# Designing a nanobody against a DUF1428 protein

The target was a DUF1428 domain-containing protein from Rhodobacterales, possibly one domain of a longer chain. Its site ran from a helical stretch through a loop to a strand, mixing methionines and phenylalanines with charged side chains and accessible backbone.

Target sequence: MSYFQIAIIPVPTAQKEAYLRVSTGMAPFFKEFGALQVFEGWGAFVPPGEVTSLPMAVQLGPDETVVTSFIEWPDMASAEACMTAMETDERIAALGDMPFDGKRMIFGTFETLLKA

Starting nanobody: EVQLVESGGGVVQPGRSLRLSCAASGFKINLHAMHWVRQAPGKGLEWIGNIYNSRNIEYNPSLKSLVTISRDDSTNTLYLQMNSLRAEDTAIYYCARGPFLLFSGYYGDDEPLSWGKGTLVTVSS

Predicted complex (target, then binder):
């Protein structure tokens, strides 16, 4: 059974192209470490919510868009090896500044219970 | 091997400015939260600030008007610019490597992963 990681990220709306450029550069790195699928999604319809919501969860500011990143892994070891290697990788470093506030990014890793 | 080497310390007169450098090796400085911390004689550690990227630089509110943190990714060097120095700014100044940028808000990230040996700044007439 696979695993997947989800990140929810508050990205300045004006930085959509910068986000895509960075994520495009990162995707081959994930694939090199065995990622089965990589999706990057720009918020299209993200309800503000009443009790909770994706905007609330990341303290979304004015002029920001909710972005999701999804990475499926065959096992936890692959995901961990990728994260460790990324910390010192020259190709990742060459991408420059991340176009978002990393402190408000939230993420988690999940065991796949159902894939249809 | 991860190493952090501070330089630029010395004796300066009050009211002067000083720029400290931290040369990093064994990792890429733009992939980690990077910190400046100081310790005055007989005192505890005082956080000066950090840099996550060019858009996210945080300062100790009590020092914000006196310091500027920057970095040069091409030379893998962190900088601390200090202005209008006072006698109470006498301290050993350390640079410190925080967690990987994407994880900086994830753990108890108040504890740096590695530290330099420090550079002494003495402000006296």
């Amino acid at each position: 059974m696979s695993y997947f990681q989800i990140a929810i990220i508050p990205v300045p709306t004006a930085q959509k192209e910068a986000y895509l450029r960075v994520s495009t550069g990162m995707a081959p790195f994930f694939k090199e470490f065995g990622a089965l699928q990589v999706f990057e999604g720009w918020g299209a319809f993200v309800p503000p919510g009443e009790v909770t919501s994706l905007p609330m969860a990341v303290q979304l500011g004015p002029d920001e868009t909710v972005v999701t990143s999804f990475i499926e892994w065959p096992d936890m070891a692959s995901a961990e090896a990728c994260m460790t290697a990324m910390e010192t990788d020259e190709r990742i470093a060459a991408l420059g500044d991340m176009p978002f506030d990393g402190k408000r990014m939230i993420f988690g890793t999940f065991e796949t219970l159902l894939k249809a | 091997e991860v190493q952090l080497v501070e330089s630029g310390g010395g004796v300066v007169q009050p009211g002067r400015s000083l720029r400290l450098s931290c040369a990093a090796s064994g990792f890429k400085i733009n992939l980690h939260a990077m910190h400046w911390v100081r310790q005055a004689p007989g005192k505890g550690l005082e956080w000066i600030g950090n840099i996550y990227n060019s858009r996210n630089i945080e300062y100790n509110p009590s020092l914000k008007s006196l310091v500027t943190i920057s970095r040069d990714d091409s030379t893998n060097t962190l900088y601390l610019q200090m202005n209008s120095l006072r006698a109470e700014d006498t301290a050993i100044y350390y640079c410190a490597r925080g967690p990987f940028l994407l994880f900086s808000g994830y753990y108890g990230d108040d504890e740096p992963l590695s530290w330099g040996k420090g550079t002494l700044v003495t402000v006296s007439s």

At the outset, the binder's CDR1 lay along target Glu87 to Ala93, CDR2 met Asp97 to Lys103, and CDR3 reached hydrophobic residues including Met83, Met86, Met98 and Phe107. Each trial changed the best design so far, called the parent. All structures and binding effects here were computed estimates that would need confirming by experiment.

Trial 1. The binder was altered by phenylalanine in place of Leu102, a CDR3 residue resting on target Met26, Met98 and Phe100. Its predicted grip stayed much as it was, and the parent was kept. The ring held the same partners and added target Met105, suggesting room for a larger hydrophobic group but little reward for it.

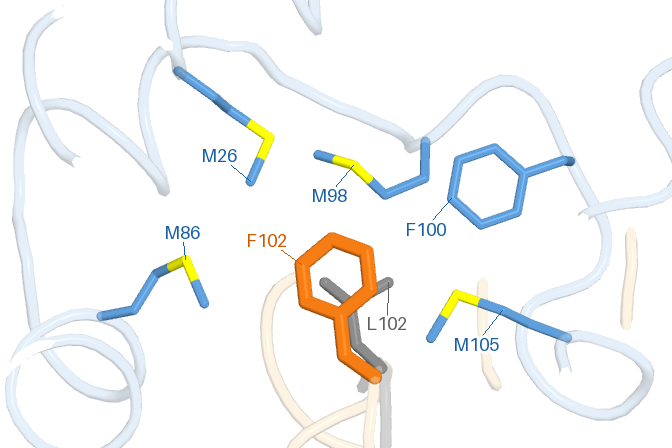
Phenylalanine (orange) in place of binder Leu102 (gray), with target Met26, Met86, Met98, Phe100 and Met105 in blue. In every panel, a dashed line is a polar contact in that particular model; the text counts only contacts that most of the models share.

Trial 2. The binder received asparagine in place of Ser54, lysine in place of Phe100, aspartate in place of Leu102 and leucine in place of Tyr106. On the target, the serine had hydrogen-bonded to Asp97, the phenylalanine had covered Met86 and Glu87, the leucine had met Met26, Met98 and Phe100, and the tyrosine had touched Phe107. In this variant, the modelled association was far weaker than in the parent. No reliable pose emerged. Putting charges on hydrophobic surface was a likely cause, though no change was isolated.

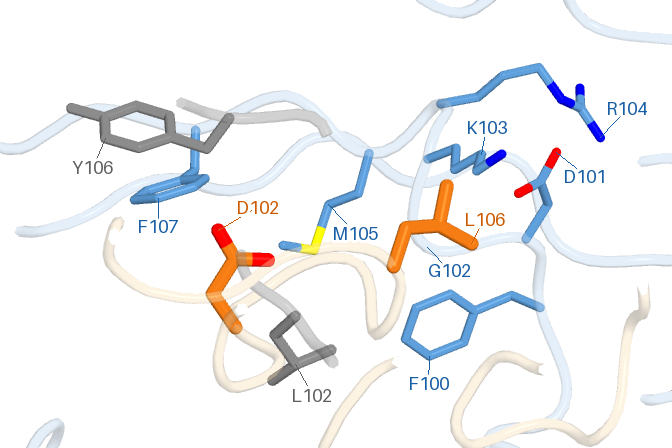
Aspartate in place of binder Leu102 and leucine in place of Tyr106, overlaid on the parent's pose near target Phe100, Lys103, Met105 and Phe107.

Trial 3. Aspartate went in place of binder Asn30, and proline in place of Asn50, Ser54 and Tyr106. These had, respectively, hydrogen-bonded to the backbone of target Ala93, grazed Lys103, hydrogen-bonded to Asp97 and leaned on Phe107. Judged against the parent, the set conferred greatly diminished predicted binding. The binder could not be placed with confidence. Proline restricts the backbone and lacks an amide hydrogen, so distorted loops were a plausible explanation.

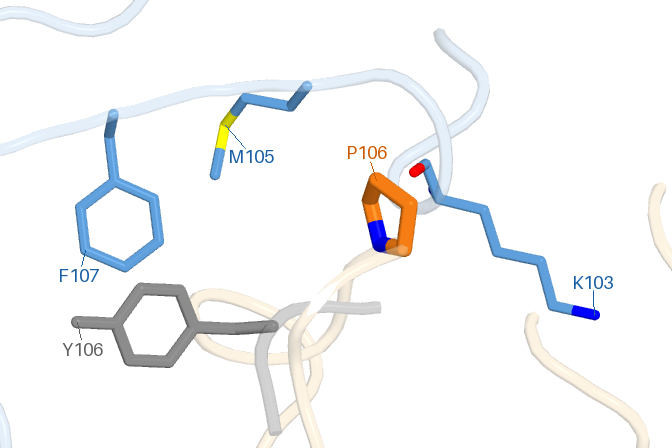
Proline in place of binder Tyr106, overlaid on the parent's pose near target Lys103, Met105 and Phe107.

Trial 4. This binder carried glutamine in place of Phe27, tryptophan in place of Leu31, and tyrosine in place of both Ser54 and Phe103. In that order, the old residues had brushed target Thr88, lain on Ile92 and Ala93, hydrogen-bonded to Asp97, and contacted Met83 and Phe107. Set against the parent, its computed binding was about the same, and it was not carried forward. Trp31 reached target Val22, Met26, Ile92 and Met98 and bonded to the Gly96 backbone, while Tyr103 added target Met86. Tyr54 still touched target Asp97 but lost the hydrogen bonding, so gains and losses may have cancelled.

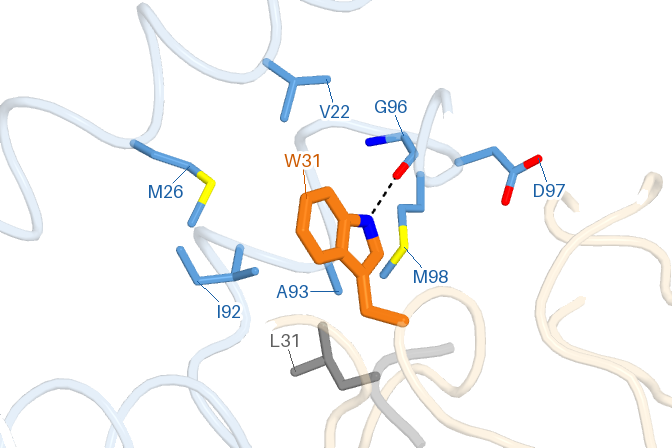
Tryptophan in place of binder Leu31, with target Val22, Met26, Ile92, Ala93, Gly96 and Met98.

Trial 5. Glycine was put in place of binder Phe27, which had only skimmed target Thr88. The prediction was impaired binding, with no dependable pose. So slight a contact hardly explained the loss. Since glutamine had been tolerated here alongside other changes, glycine may have left CDR1 too flexible.

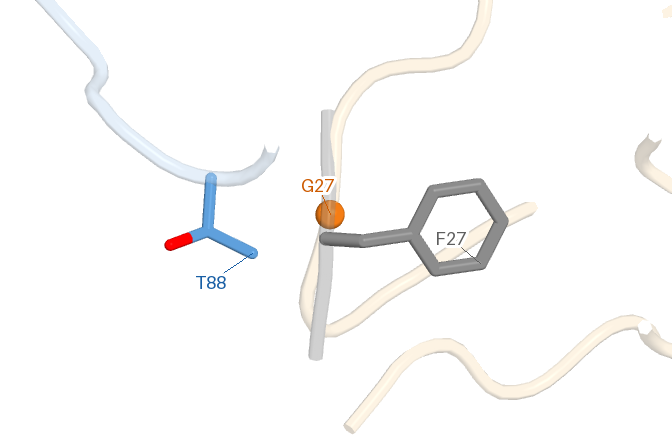
Glycine in place of binder Phe27, beside target Thr88.

Trial 6. Serine went in place of binder Arg55, which had touched and hydrogen-bonded to target Gln15. Expected affinity was roughly maintained, and the parent stayed. The serine had no lasting target contact, implying that the link to Gln15 contributed little.

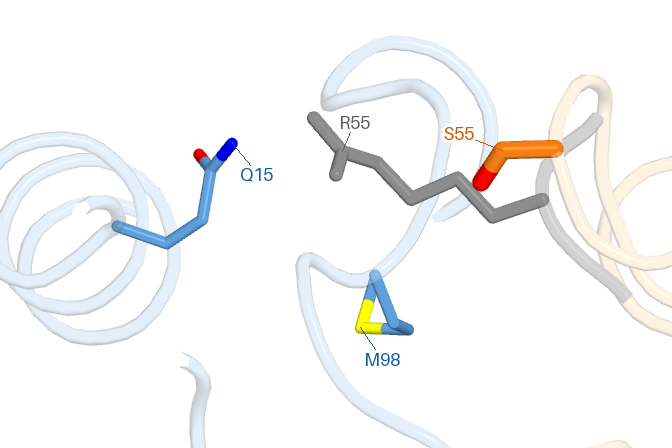
Serine in place of binder Arg55, with target Gln15 and Met98.

Trial 7. The binder was altered by tyrosine in place of Lys28, a CDR1 residue that had formed a salt bridge with target Glu90 and touched Ala93. Its predicted grip tightened, and this became the parent. The ring lay across target Thr88, Glu90 and Ala93. Elsewhere, binder Asn56 settled against target Asp101, while binder Arg55 eased off Gln15. Broad contact with this helical surface apparently served better than the ion pair.

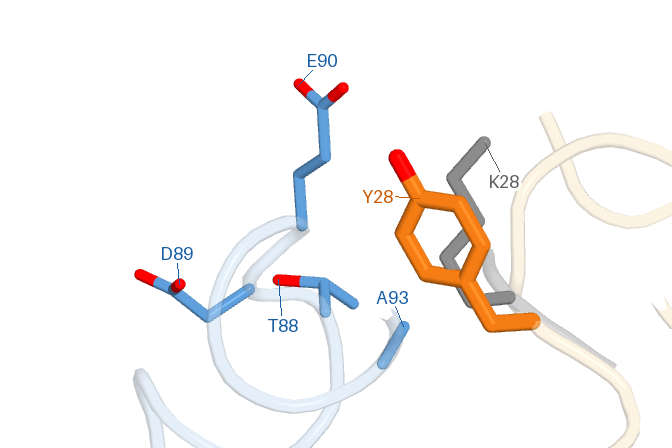
Tyrosine in place of binder Lys28, with target Thr88, Asp89, Glu90 and Ala93.

Trial 8. Lysine was tried in place of binder Asn53, which had sat against target Asp97 and hydrogen-bonded to the backbone of Met98 and Phe100. In this variant, modelled binding was far weaker than in the parent. No trustworthy pose remained. Despite the nearby aspartate, a long cation probably could not replace a short amide fitted to the target's main chain.

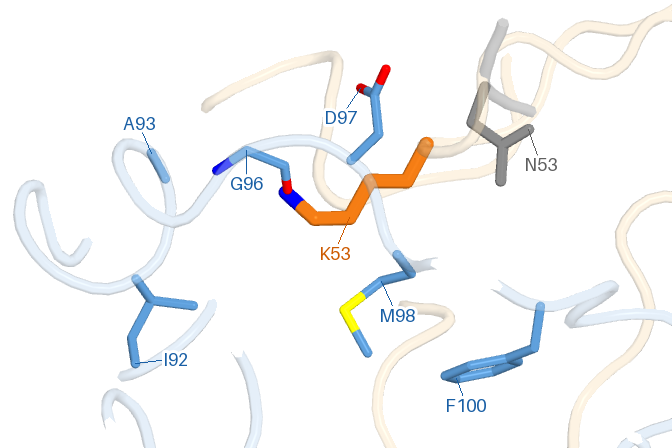
Lysine in place of binder Asn53, with target Gly96, Asp97, Met98 and Phe100.

Trial 9. Leucine went in place of binder Ala33, which had no persistent target contact. Judged against the parent, it conferred essentially no change in predicted binding and was not kept. The leucine also stayed off the target, while binder Tyr52 shifted from target Lys103 to Asp101 and Gly102, seemingly an even exchange.

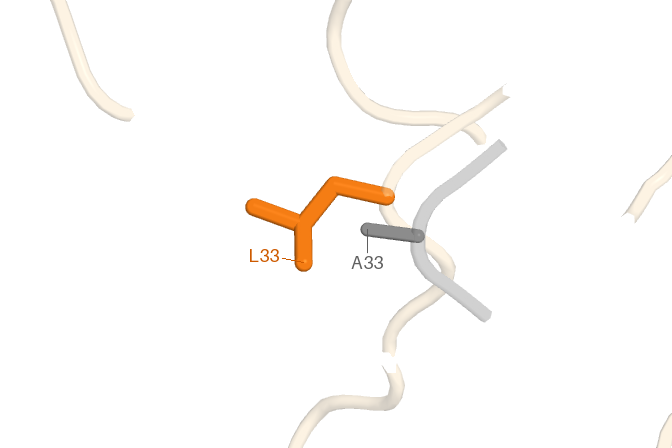
Leucine in place of binder Ala33, with no target residue near enough to show.

Trial 10. Valine was put in place of binder Leu101, a CDR3 residue without a stable partner on the target. Set against the parent, the variant's computed binding was superior, and it was carried forward. Val101 only grazed target Gly102 and Lys103, and packing was lost between binder Asn56 and target Asp101, and between binder Phe103 and target Met86. The contacts did not explain the gain; a branch closer to the backbone may have steadied the loop.

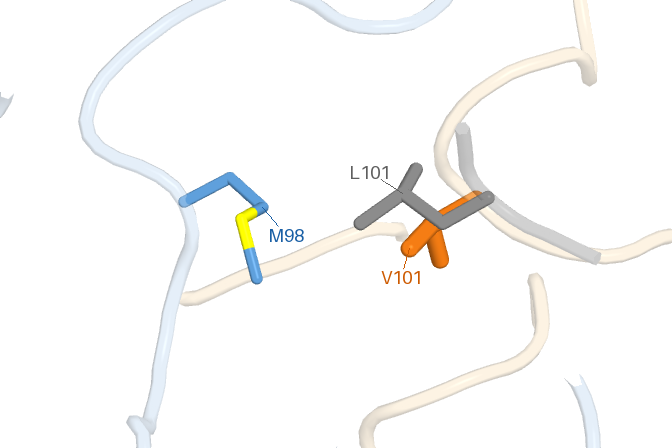
Valine in place of binder Leu101, near target Met98.

Trial 11. The change was tryptophan in place of binder Phe100, which had rested on target Met86 and Glu87. The calculation gave impaired binding. Tryptophan touched the same residues, leaving no obvious cause, although the larger ring may have fitted less comfortably.

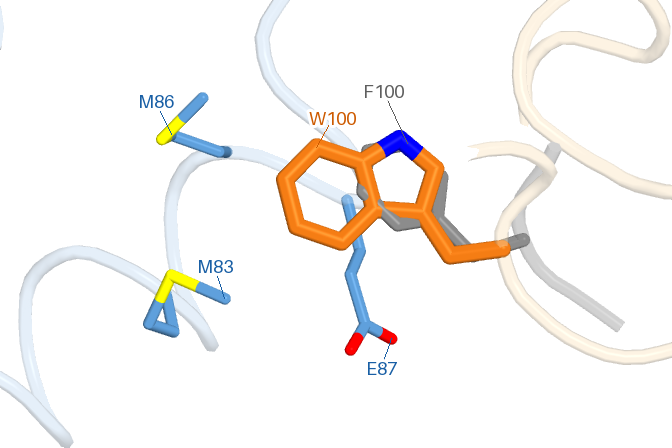
Tryptophan in place of binder Phe100, with target Met83, Met86 and Glu87.

Trial 12. The binder took valine in place of Ile29, glutamate in place of Tyr52, lysine in place of Ser54 and asparagine in place of Asp110. Tyr52 had leaned on target Lys103 and Ser54 had hydrogen-bonded to target Asp97; the others had no regular contact. Predicted affinity increased, and all four changes passed into the parent. Glu52 lay against target Lys103, though close to the like charge of Asp101. Lys54 bonded to target Asp97 through its backbone alone, and binder Asn50 gained a hydrogen bond to Lys103. Better charge matching may have helped, but no single change could be credited.

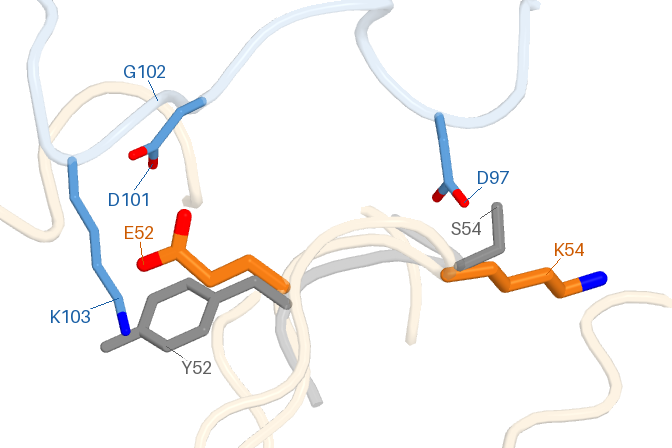
Glutamate in place of binder Tyr52 and lysine in place of Ser54, with target Asp97, Asp101, Gly102 and Lys103.

Trial 13. The binder was altered by lysine in place of Tyr28, tyrosine in place of Asn53 and asparagine in place of Phe100. On the target, the first had covered Thr88 to Glu90 and Ala93, the second had engaged Asp97 and the Phe100 backbone, and the third had met Met86 and Glu87. The predicted grip loosened greatly, and no convincing pose was found. Each position had been sensitive when changed alone, so several losses probably combined.

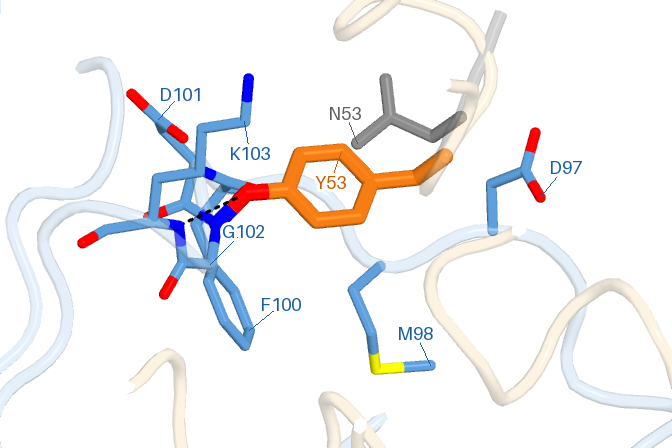
Tyrosine in place of binder Asn53, with target Asp97, Met98, Phe100 and Asp101.

Trial 14. Arginine went in place of binder Glu52, tyrosine in place of Asn56 and aspartate in place of Gly108. The glutamate had sat by target Lys103 and Asp101, the asparagine had hydrogen-bonded to Asp101, and the glycine had no lasting contact. In this variant, modelled binding was stronger than in the parent, which it replaced. Arg52 formed a salt bridge with target Asp101, and Tyr56 lay on target Phe100 and Asp101. Together these plausibly outweighed placing arginine beside target Lys103 and losing that lysine's bond to binder Asn50, though the changes were not tested separately.

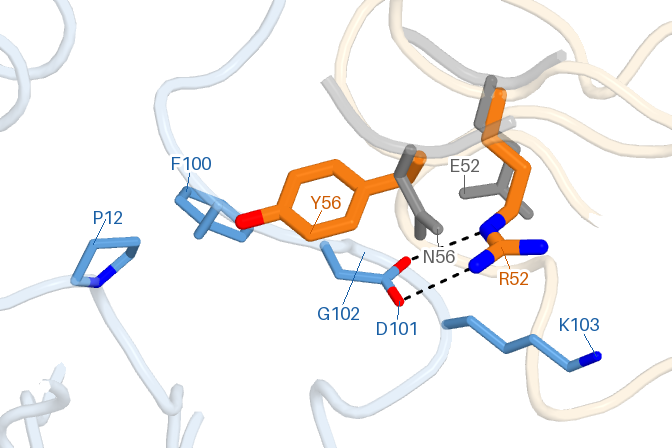
Arginine in place of binder Glu52 and tyrosine in place of Asn56, with target Pro12, Phe100, Asp101 and Lys103.

Trial 15. The binder received glutamine in place of Asn30, histidine in place of Phe100 and glutamate in place of Ser104. The asparagine and serine had bonded to the target backbone at Ala93 and Lys103, respectively, and the ring had covered Met86 and Glu87. Judged against the parent, the set conferred sharply diminished predicted binding. Those backbone bonds survived, but His100 lost target Met86. Binder Leu31, His32 and Leu102 also lost their holds on target Thr88, the Glu87 backbone and Phe100, respectively. The more polar ring was a reasonable suspect, although not the only one.

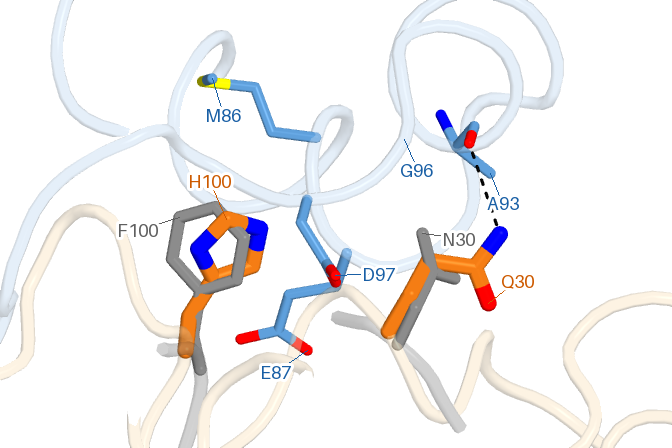
Histidine in place of binder Phe100 and glutamine in place of Asn30, with target Met86, Glu87, Ala93, Gly96 and Asp97.

Trial 16. Serine alone went in place of binder Phe100, the partner of target Met86 and Glu87. Set against the parent, its computed binding was inferior. Serine kept only Glu87, and binder Leu31, His32 and Leu102 lost the same contacts as in the previous trial. Binder Leu102 and Phe103 picked up target Met86, evidently without compensating. The phenylalanine thus seemed to support neighbouring contacts as well as its own.

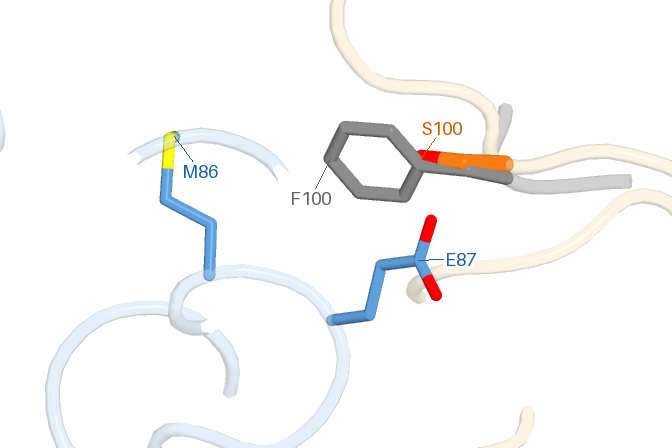
Serine in place of binder Phe100, with target Met86 and Glu87.

Trial 17. The binder took valine in place of Leu31, phenylalanine in place of Leu102, tyrosine in place of Phe103 and histidine in place of Tyr106. Leu31 had touched target Thr88, Ile92 and Ala93, while the CDR3 residues together had covered target Met83, Met98, Phe100 and Met105 to Phe107. The prediction was severely impaired binding. Val31 reached only target Ala93, Phe102 traded target Phe100 for Met26 and Met86, and His106 bonded to the target backbone at Met105 instead of Phe107. Binder His32 also lost its bond to target Glu87. Because Phe102 and Tyr103 had been tolerated in earlier settings, the smaller residues at 31 and 106 were likelier causes, though the combination itself may have mattered.

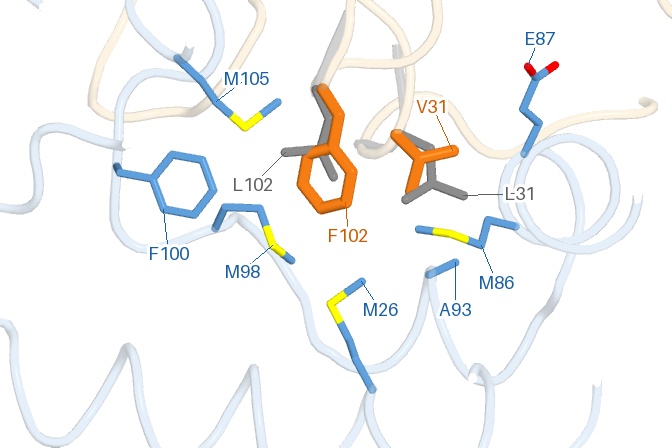
Phenylalanine in place of binder Leu102 and valine in place of Leu31, with target Met26, Met86, Ala93, Met98, Phe100 and Met105.

The best design came from trial 14 and was predicted to bind far better than the start, with a confidently modelled interface. It carried Tyr28, Val29, Arg52, Lys54, Tyr56, Val101, Asp108 and Asn110.

Final nanobody: EVQLVESGGGVVQPGRSLRLSCAASGFYVNLHAMHWVRQAPGKGLEWIGNIRNKRYIEYNPSLKSLVTISRDDSTNTLYLQMNSLRAEDTAIYYCARGPFVLFSGYYDDNEPLSWGKGTLVTVSS

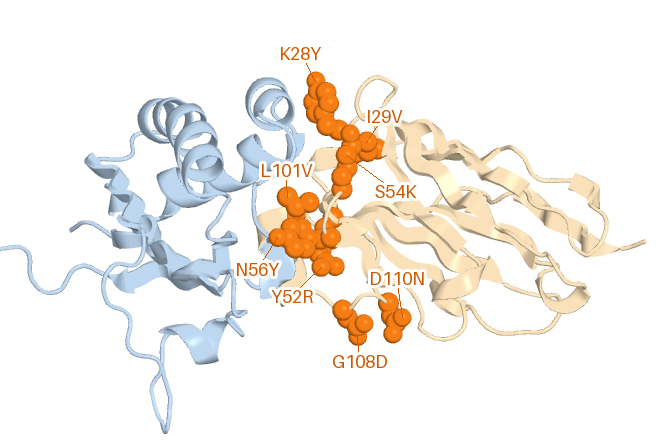
The whole final complex, with the target pale blue, the binder pale orange and side chains that differ from the start as orange spheres.

For this target, the predictions favored hydrophobic CDR3 contacts: binder Phe100 on target Met86 and Glu87, leucine or phenylalanine at binder 102 against target Met98 and Phe100, and aromatic residues at binder 103 and 106 around target Phe107. Valine was preferred to leucine at binder 101, for unclear reasons. In CDR1, they favored tyrosine at 28 across target Thr88, Glu90 and Ala93, and probably a hydrophobic residue at least as large as leucine at 31. In CDR2, they favored the short amide of Asn53 against the target backbone and, as part of a combined change, Arg52 and Tyr56 around target Asp101. Binder positions 33 and 55 seemed more forgiving. The predictions argued against glycine at binder 27, long or bulky residues at 53 and every replacement tried for binder Phe100, and, less certainly, against prolines in the contact loops or charges on the target's hydrophobic patch.